Designing a nanobody against an ABM domain-containing protein from a Chloroflexota bacterium

An arginine stands out at this site on the target, a long, positively charged side chain next to a helical patch of isoleucine, valine and leucine. The target is an ABM domain-containing protein from a Chloroflexota bacterium, possibly just one domain of it, and the binder is a 122-residue nanobody. All structures and binding outcomes here were computed, and none was measured.

Target sequence: MHARVTQFQVDSRDIDLDIAQGVFERLVVPEMRKQMGYEGSYLLRTQDGKGLLVALWESEDAAVSSEHNGFYAEQLGKLLPLLGRNPSERQSYDVTFADHPVPVA

Starting nanobody: QVQLQESGGGLVQAGGSLRLSCAVSGSLSSIEIMDWYRQAPGKQRELVASLDKDGSTKYADSVKGRFTITRDNAKNTVYLQMNSLKPEDTAVYYCHALKLDRASGGAVLPYWGQGTQVTVSS

A model of the two together, with the target as the first chain:
Amino acid sequence: MHARVTQFQVDSRDIDLDIAQGVFERLVVPEMRKQMGYEGSYLLRTQDGKGLLVALWESEDAAVSSEHNGFYAEQLGKLLPLLGRNPSERQSYDVTFADHPVPVA
Amino acid sequence: QVQLQESGGGLVQAGGSLRLSCAVSGSLSSIEIMDWYRQAPGKQRELVASLDKDGSTKYADSVKGRFTITRDNAKNTVYLQMNSLKPEDTAVYYCHALKLDRASGGAVLPYWGQGTQVTVSS
């Protein structure tokens, strides 16, 4: 399992950041689910407008293919007006450990 | 480029019904999502109902089974039917649109209406 980690800083107003997350959830995630090898995402935020998107892929090849076929650029383009700038960093990681406890009712 | 104008707000007794309208004008192509948000005094604005261009809907848990979002394409109007209203539904209700702008390479642009007051008396 491979992770593509995208770091960004929103020049945010309170509502703009929530709207950007809404665009990701409603317009980006459905398209990510169609990409071969997509395994899920985590979107992390701080109160000062920092964001971290962890996109999980079956393999490094799957992650690289999603960048080279224009998919990444298209999805980023949806968000740029709300983010106000390009992502600051993108890095690749091998996922060497994960723990997912069963939800407690 | 897109203009949203709400109407249909007002004062209603608990248990009553209202239908909000959102008239959509301007450049209507590539509107992907139409939403209703609300903001009660002292609270954050919250999503109430959402309708995508394929007809899929989403609702806040607090309004499921009571509120219905619909669209009339002939009139370019989105509706929020609010039934079994409670005092907790008192808020300013905002129409919201997300439009995909192909001219800017696929950017998604937000548009807001001015808001309409809904007041539910006990």
């Amino acid at each position: 399992m491979h992770a593509r980690v995208t770091q960004f800083q929103v020049d945010s107003r309170d509502i703009d950041l929530d709207i950007a997350q809404g665009v990701f959830e409603r317009l980006v995630v459905p398209e990510m689910r169609k990409q071969m090898g997509y395994e899920g995402s985590y979107l992390l935020r701080t109160q000062d407008g920092k964001g971290l998107l962890v996109a999980l892929w079956e393999s490094e090849d799957a992650a690289v293919s999603s960048e080279h076929n224009g998919f990444y650029a298209e999805q980023l383009g949806k968000l740029l007006p709300l983010l106000g700038r390009n992502p600051s960093e993108r890095q690749s990681y091998d996922v060497t450990f994960a723990d997912h406890p069963v939800p407690v009712a | 480029q897109v203009q949203l104008q709400e109407s249909g707000g007002g004062l209603v007794q608990a248990g009553g019904s209202l239908r909000l309208s959102c008239a959509v004008s301007g450049s209507l192509s590539s509107i992907e999502i139409m939403d209703w948000y609300r903001q009660a005094p002292g609270k954050q604005r919250e999503l109430v109902a959402s309708l995508d261009k394929d007809g899929s809907t989403k609702y806040a848990d607090s309004v499921k089974g009571r509120f219905t979002i619909t669209r009339d394409n002939a009139k370019n109007t989105v509706y929020l039917q609010m039934n079994s209203l409670k005092p907790e539904d008192t808020a300013v209700y905002y129409c919201h649109a997300l439009k995909l702008d192909r001219a800017s390479g696929g950017a998604v642009l937000p548009y807001w209406g001015q808001g309409t007051q809904v007041t539910v008396s006990s």

Numbering runs sequentially along each chain, without an antibody scheme. In the starting model, that arginine, target R26, formed a salt bridge with binder D35, hydrogen-bonded to S50 and lay against I33. Binder E32 and I33, both in CDR1, covered target L27. In CDR3, H96 met target I19, L98 met V23, A107 and L109 met P81, and P110 met L82. Binder V108 nestled against target V23, L27 and K78, with a main-chain hydrogen bond to K78. From the framework, R45 and W112 reached target I15, and W112 also touched I19.

Each variant was made from the best design so far and compared with it.

1. L51F + V108M was predicted to be deleterious. Binder L51 in CDR2 had no lasting target contact, whereas V108 sat among target V23, L27 and K78. Methionine is longer and more flexible than valine and may have fitted poorly there, but the variant could not be placed reliably on the target, and either mutation could have been responsible.

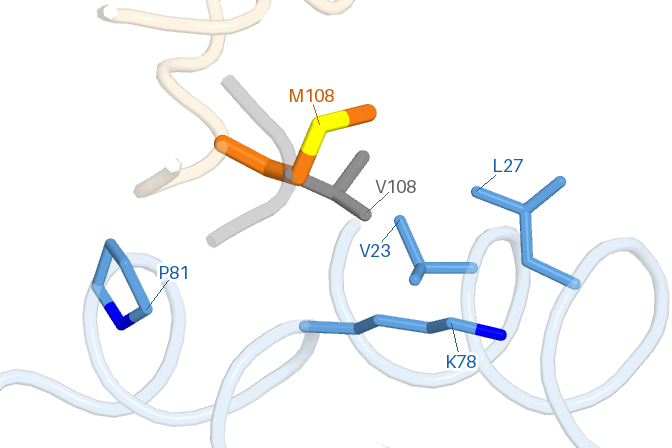
V108M beside target V23, L27, K78 and P81, with the old side chain in gray, the new one in orange and target residues in blue. Each close-up shows one of several predicted models, with close polar atoms joined by dashes; the discussion ignores those that don't recur across predictions.

2. With I33F + L109P, the modelled interaction got weaker. Binder I33 had rested on target R26 and L27, and L109 on P81. Phenylalanine adds bulk and proline restricts the backbone, so both were plausible disruptions. No dependable binding geometry emerged to distinguish them.

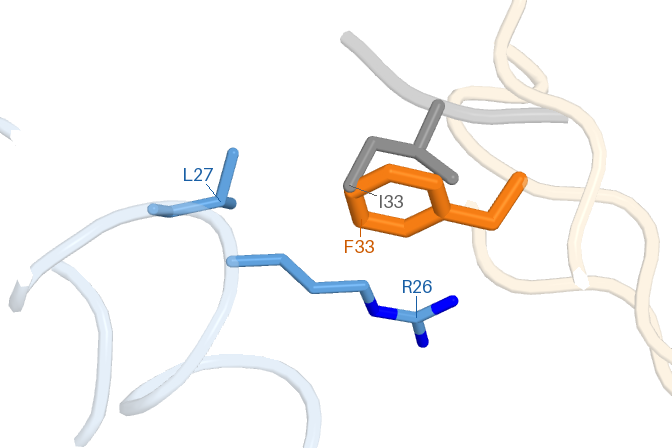
I33F with target R26 and L27.

3. G106D + P110I also weakened the modelled interaction. In CDR3, G106 had only grazed target G77 and K78, while P110 lay against L82. An aspartate might have been expected to suit the nearby lysine, but the pair also removed a flexible glycine and a rigid proline, possibly reshaping the loop. The new contacts were uncertain.

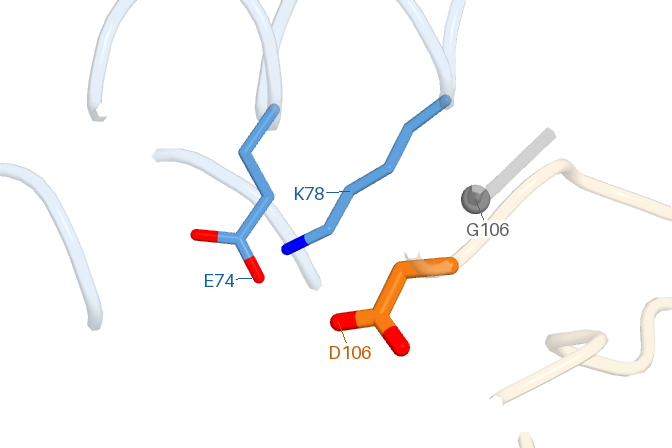
G106D with target E74 and K78.

4. D52T + A107G was predicted to be beneficial and became the best design so far. Neither aspartate nor threonine at CDR2 position 52 held a steady contact. In CDR3, A107 had pressed on target P81, whereas glycine just skimmed G77, K78 and P81. Elsewhere, binder K58 gained a salt bridge with target E25. A small shift in seating may have allowed that pairing, though neither mutation could be credited alone.

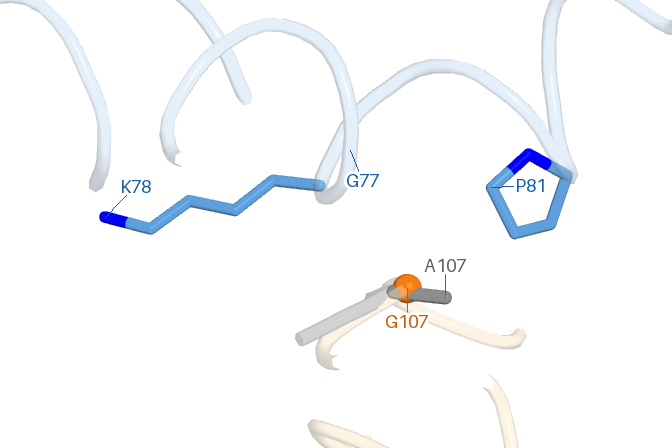
A107G with target G77, K78 and P81.

5. G106R + P110S gave a weaker modelled interaction. Arginine put a long, positive side chain where glycine had brushed target G77 and K78, and serine replaced the proline ring that had covered L82. Either could have hurt, and the model offered no trustworthy arrangement to inspect.

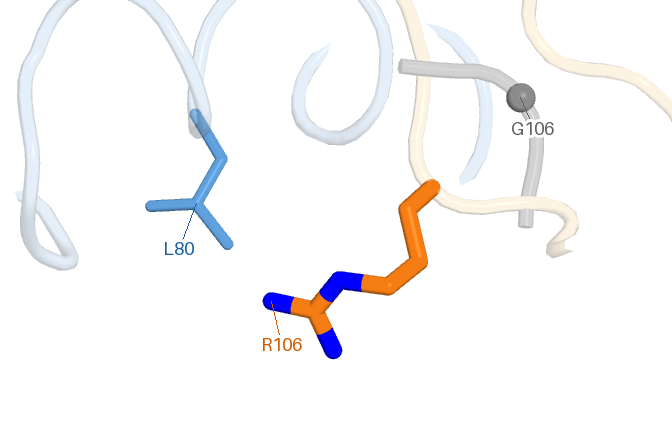
G106R with target L80.

6. L98W + G106H was predicted to be strongly deleterious. In the best design so far, binder L98 lay against target I19 and V23, and G106 passed lightly by G77 and K78. Both CDR3 positions received rings, which may have crowded the helices, although the variant's placement was too uncertain to show this.

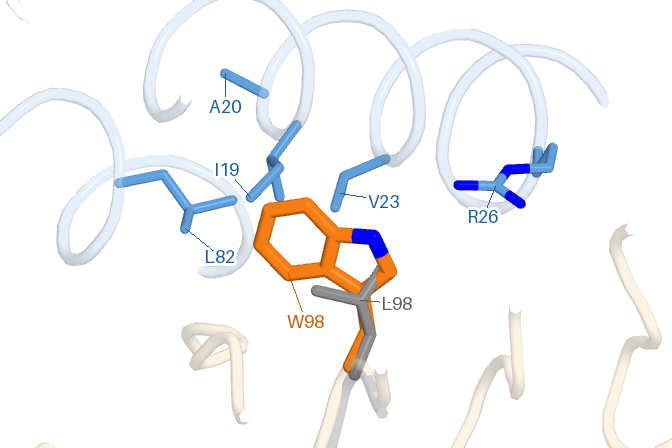
L98W, with the variant laid onto the earlier design's pose, beside target I19, A20, V23, R26 and L82.

7. G106K alone made the modelled interaction weaker and left the binding geometry unresolved. This isolated position 106, where glycine had made only glancing contact with target G77 and K78. Repulsion from K78 was conceivable, but the earlier variants with aspartate or histidine here had also fared poorly, albeit alongside other mutations.

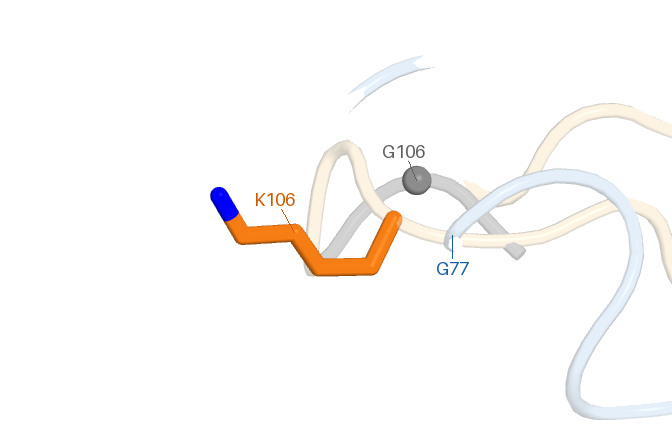
G106K with target G77.

8. For G106H on its own, the modelled interaction got much weaker, again without a reliable placement. Histidine was therefore enough for a large predicted loss, leaving the effect of L98W in variant 6 unknown. Since acidic, basic and aromatic replacements had all appeared in weaker models, the likeliest inference was that the loop needed glycine's small size or backbone freedom beside target G77 and K78.

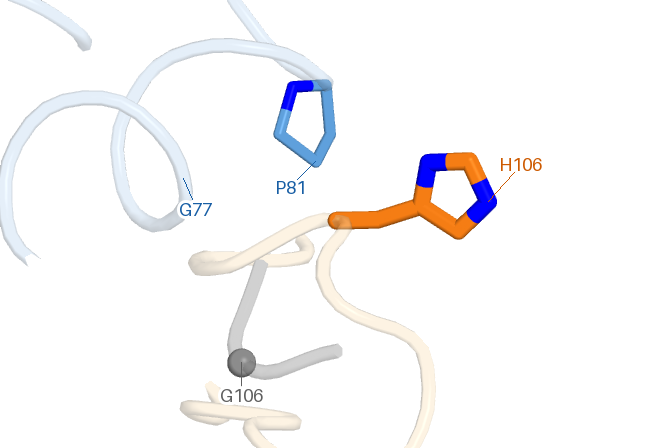
G106H, with the variant laid onto the earlier design's pose, beside target G77 and P81.

9. L100Q strengthened the modelled interaction and was carried forward. Both leucine and glutamine at this CDR3 position only brushed target K78, while binder T52 now settled against R26. A polar side chain may suit a largely exposed position better than leucine, but the local contacts did not explain the gain.

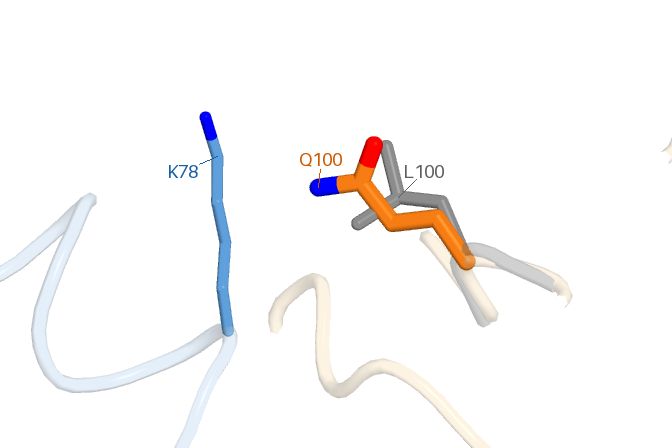
L100Q with target K78.

10. S56R was predicted to be neutral and was not kept. The backbone of S56 in CDR2 had hydrogen-bonded to target R26, and the new arginine bonded to the backbone of R26 instead. Trading one polar contact for another apparently made little difference.

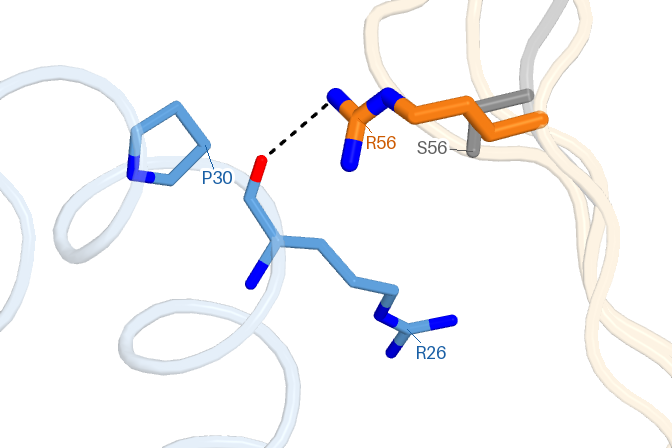
S56R with target R26 and P30.

11. With S50G, the modelled interaction got stronger, giving a new best design so far. This CDR2 serine had hydrogen-bonded to target R26, which glycine scarcely reached, and binder L98 also lost its contact with I19. The lost contacts did not account for an improvement. One possibility was that removing the side chain gave R26 more room to settle among binder I33, D35 and T52.

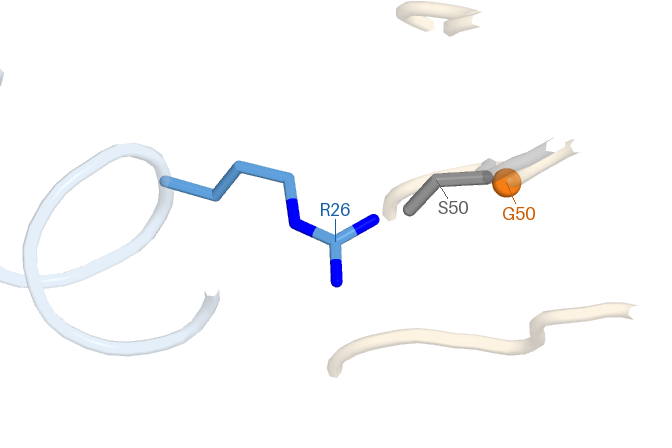
S50G with target R26.

12. I33E + K58N weakened the modelled interaction sharply. Binder I33 had supplied a nonpolar surface for target R26 and L27, and K58 had paired with E25. Glutamate put charge beside a leucine, while asparagine could not form the salt bridge. Both were plausible costs, but no credible complex emerged and their effects could not be separated.

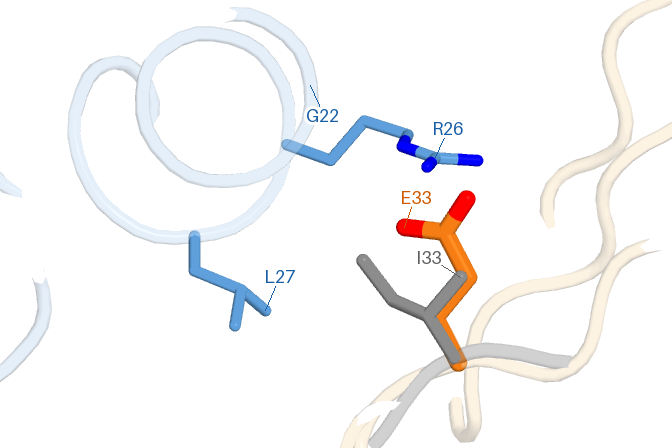
I33E, with the variant laid onto the earlier design's pose, beside target G22, R26 and L27.

13. G107L was predicted to be highly deleterious. Leucine made firmer contact with target G77 and P81 than glycine had, and binder L98 regained I19. However, neighbouring V108 lost both its contact with target V23 and its main-chain hydrogen bond to K78. The added bulk seemed to have levered the loop out of a more valuable position.

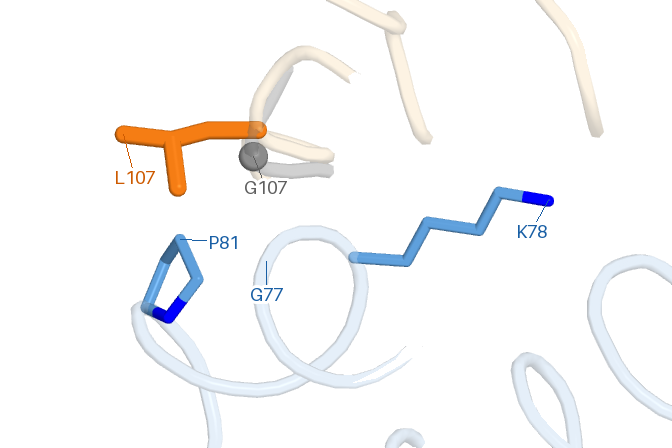
G107L with target G77, K78 and P81.

14. T52E made the modelled interaction weaker. Threonine had rested against target R26, whereas glutamate formed a salt bridge with it, and binder K53 picked up L27. These gains did not explain the outcome. R26 already had an acidic partner in binder D35, so another may not have repaid the cost of shedding water. That reading also fitted the removal of D52 in variant 4, without proving it.

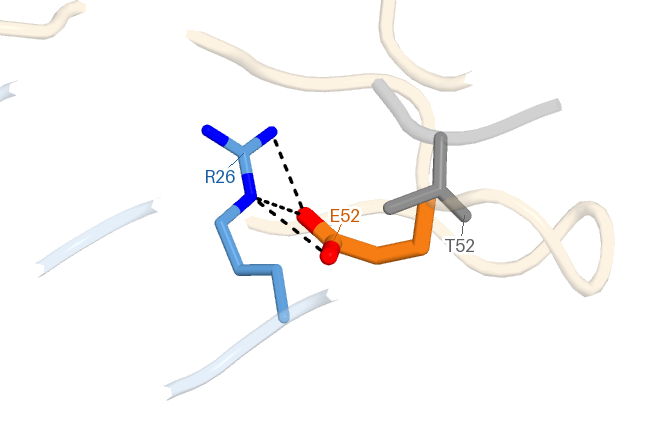
T52E with target R26.

15. I33F, this time alone, left the modelled interaction far weaker. The ring kept isoleucine's contacts with target R26 and L27 and extended to V23. Around it, binder E32 and V108 lost L27, and L98 lost V23 while regaining I19. Phenylalanine appeared to claim the hydrophobic patch at its neighbours' expense.

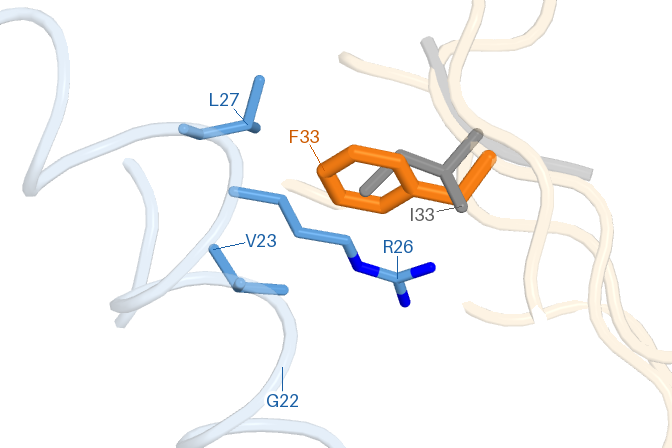
I33F with target G22, V23, R26 and L27.

16. I33W was likewise predicted to be very deleterious. Tryptophan is larger still, and the variant found no convincing position on the target. Together with the phenylalanine and glutamate variants, this suggested that the space beside target R26 and L27 suited a compact, nonpolar side chain.

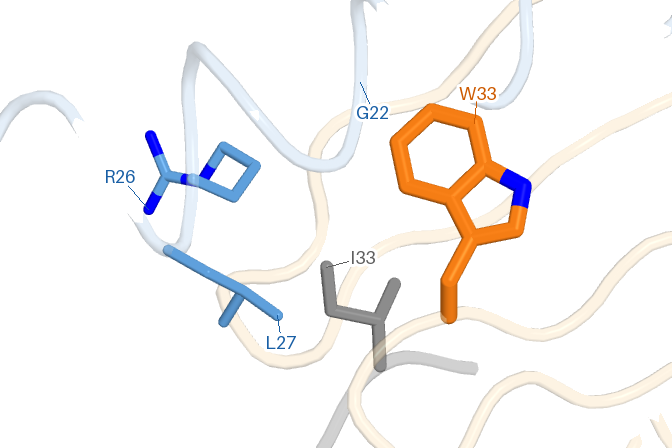
I33W with target G22, R26 and L27.

17. V108T caused a large drop in the modelled interaction. Threonine kept the main-chain hydrogen bond with target K78 and added another to that residue's backbone, while binder L98 regained I19. However, valine's packing against V23, L27 and K78 was gone. The two side chains are almost the same shape, so the loss pointed to a need for nonpolar surface that a hydrogen bond could not replace.

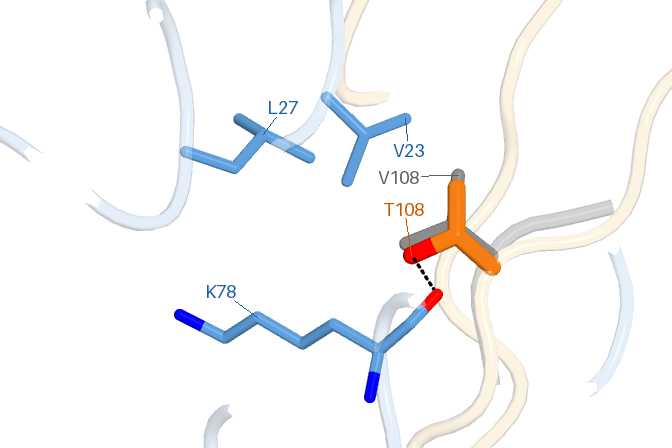
V108T with target V23, L27 and K78.

18. Under G50S + P110E, the modelled interaction became much weaker. Serine restored the hydrogen bond to target R26, undoing a mutation predicted to help. Glutamate still lay against L82, as proline had, but brought its negative charge close to target D16, and binder V108 lost L27. Repulsion probably contributed, though its share could not be separated from the reversion.

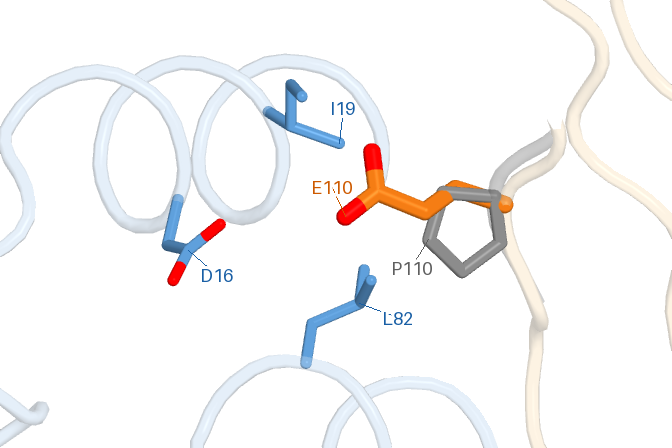
P110E with target D16, I19 and L82.

The overall best was variant 11, carrying S50G + D52T + L100Q + A107G. It was predicted to bind far better than the starting nanobody, with moderate confidence in the modelled interface.

Final nanobody: QVQLQESGGGLVQAGGSLRLSCAVSGSLSSIEIMDWYRQAPGKQRELVAGLTKDGSTKYADSVKGRFTITRDNAKNTVYLQMNSLKPEDTAVYYCHALKQDRASGGGVLPYWGQGTQVTVSS

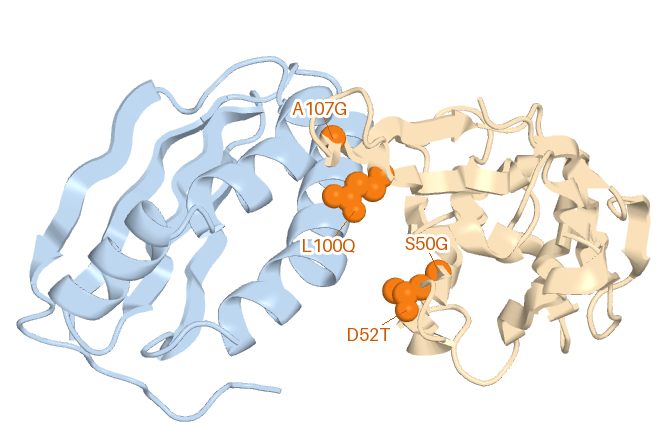
The whole final complex, with the target in pale blue, the binder in pale orange and side chains that differ from the start as orange spheres.

Against this target, the predictions favor compact hydrophobic side chains on V23 and L27. Binder I33 and V108 had the clearest support, with V108 also holding the main-chain hydrogen bond to target K78. Around them, binder E32 covered target L27, L98 covered V23, H96 and W112 covered I19, L109 covered P81 and P110 covered L82, although none of these was tested alone.

For charge, the favored arrangement paired binder D35 with target R26 and binder K58 with target E25, with glycine at 50 and threonine at 52 beside the arginine. In CDR3, the predictions favor glutamine over leucine at 100, and glycine at 106 and 107, where the loop passes target G77 and K78. They argue against aromatic rings at 33, a polar side chain at 108, bulk at 106 or 107, glutamate at 52 and, more tentatively, an acid at 110 near target D16.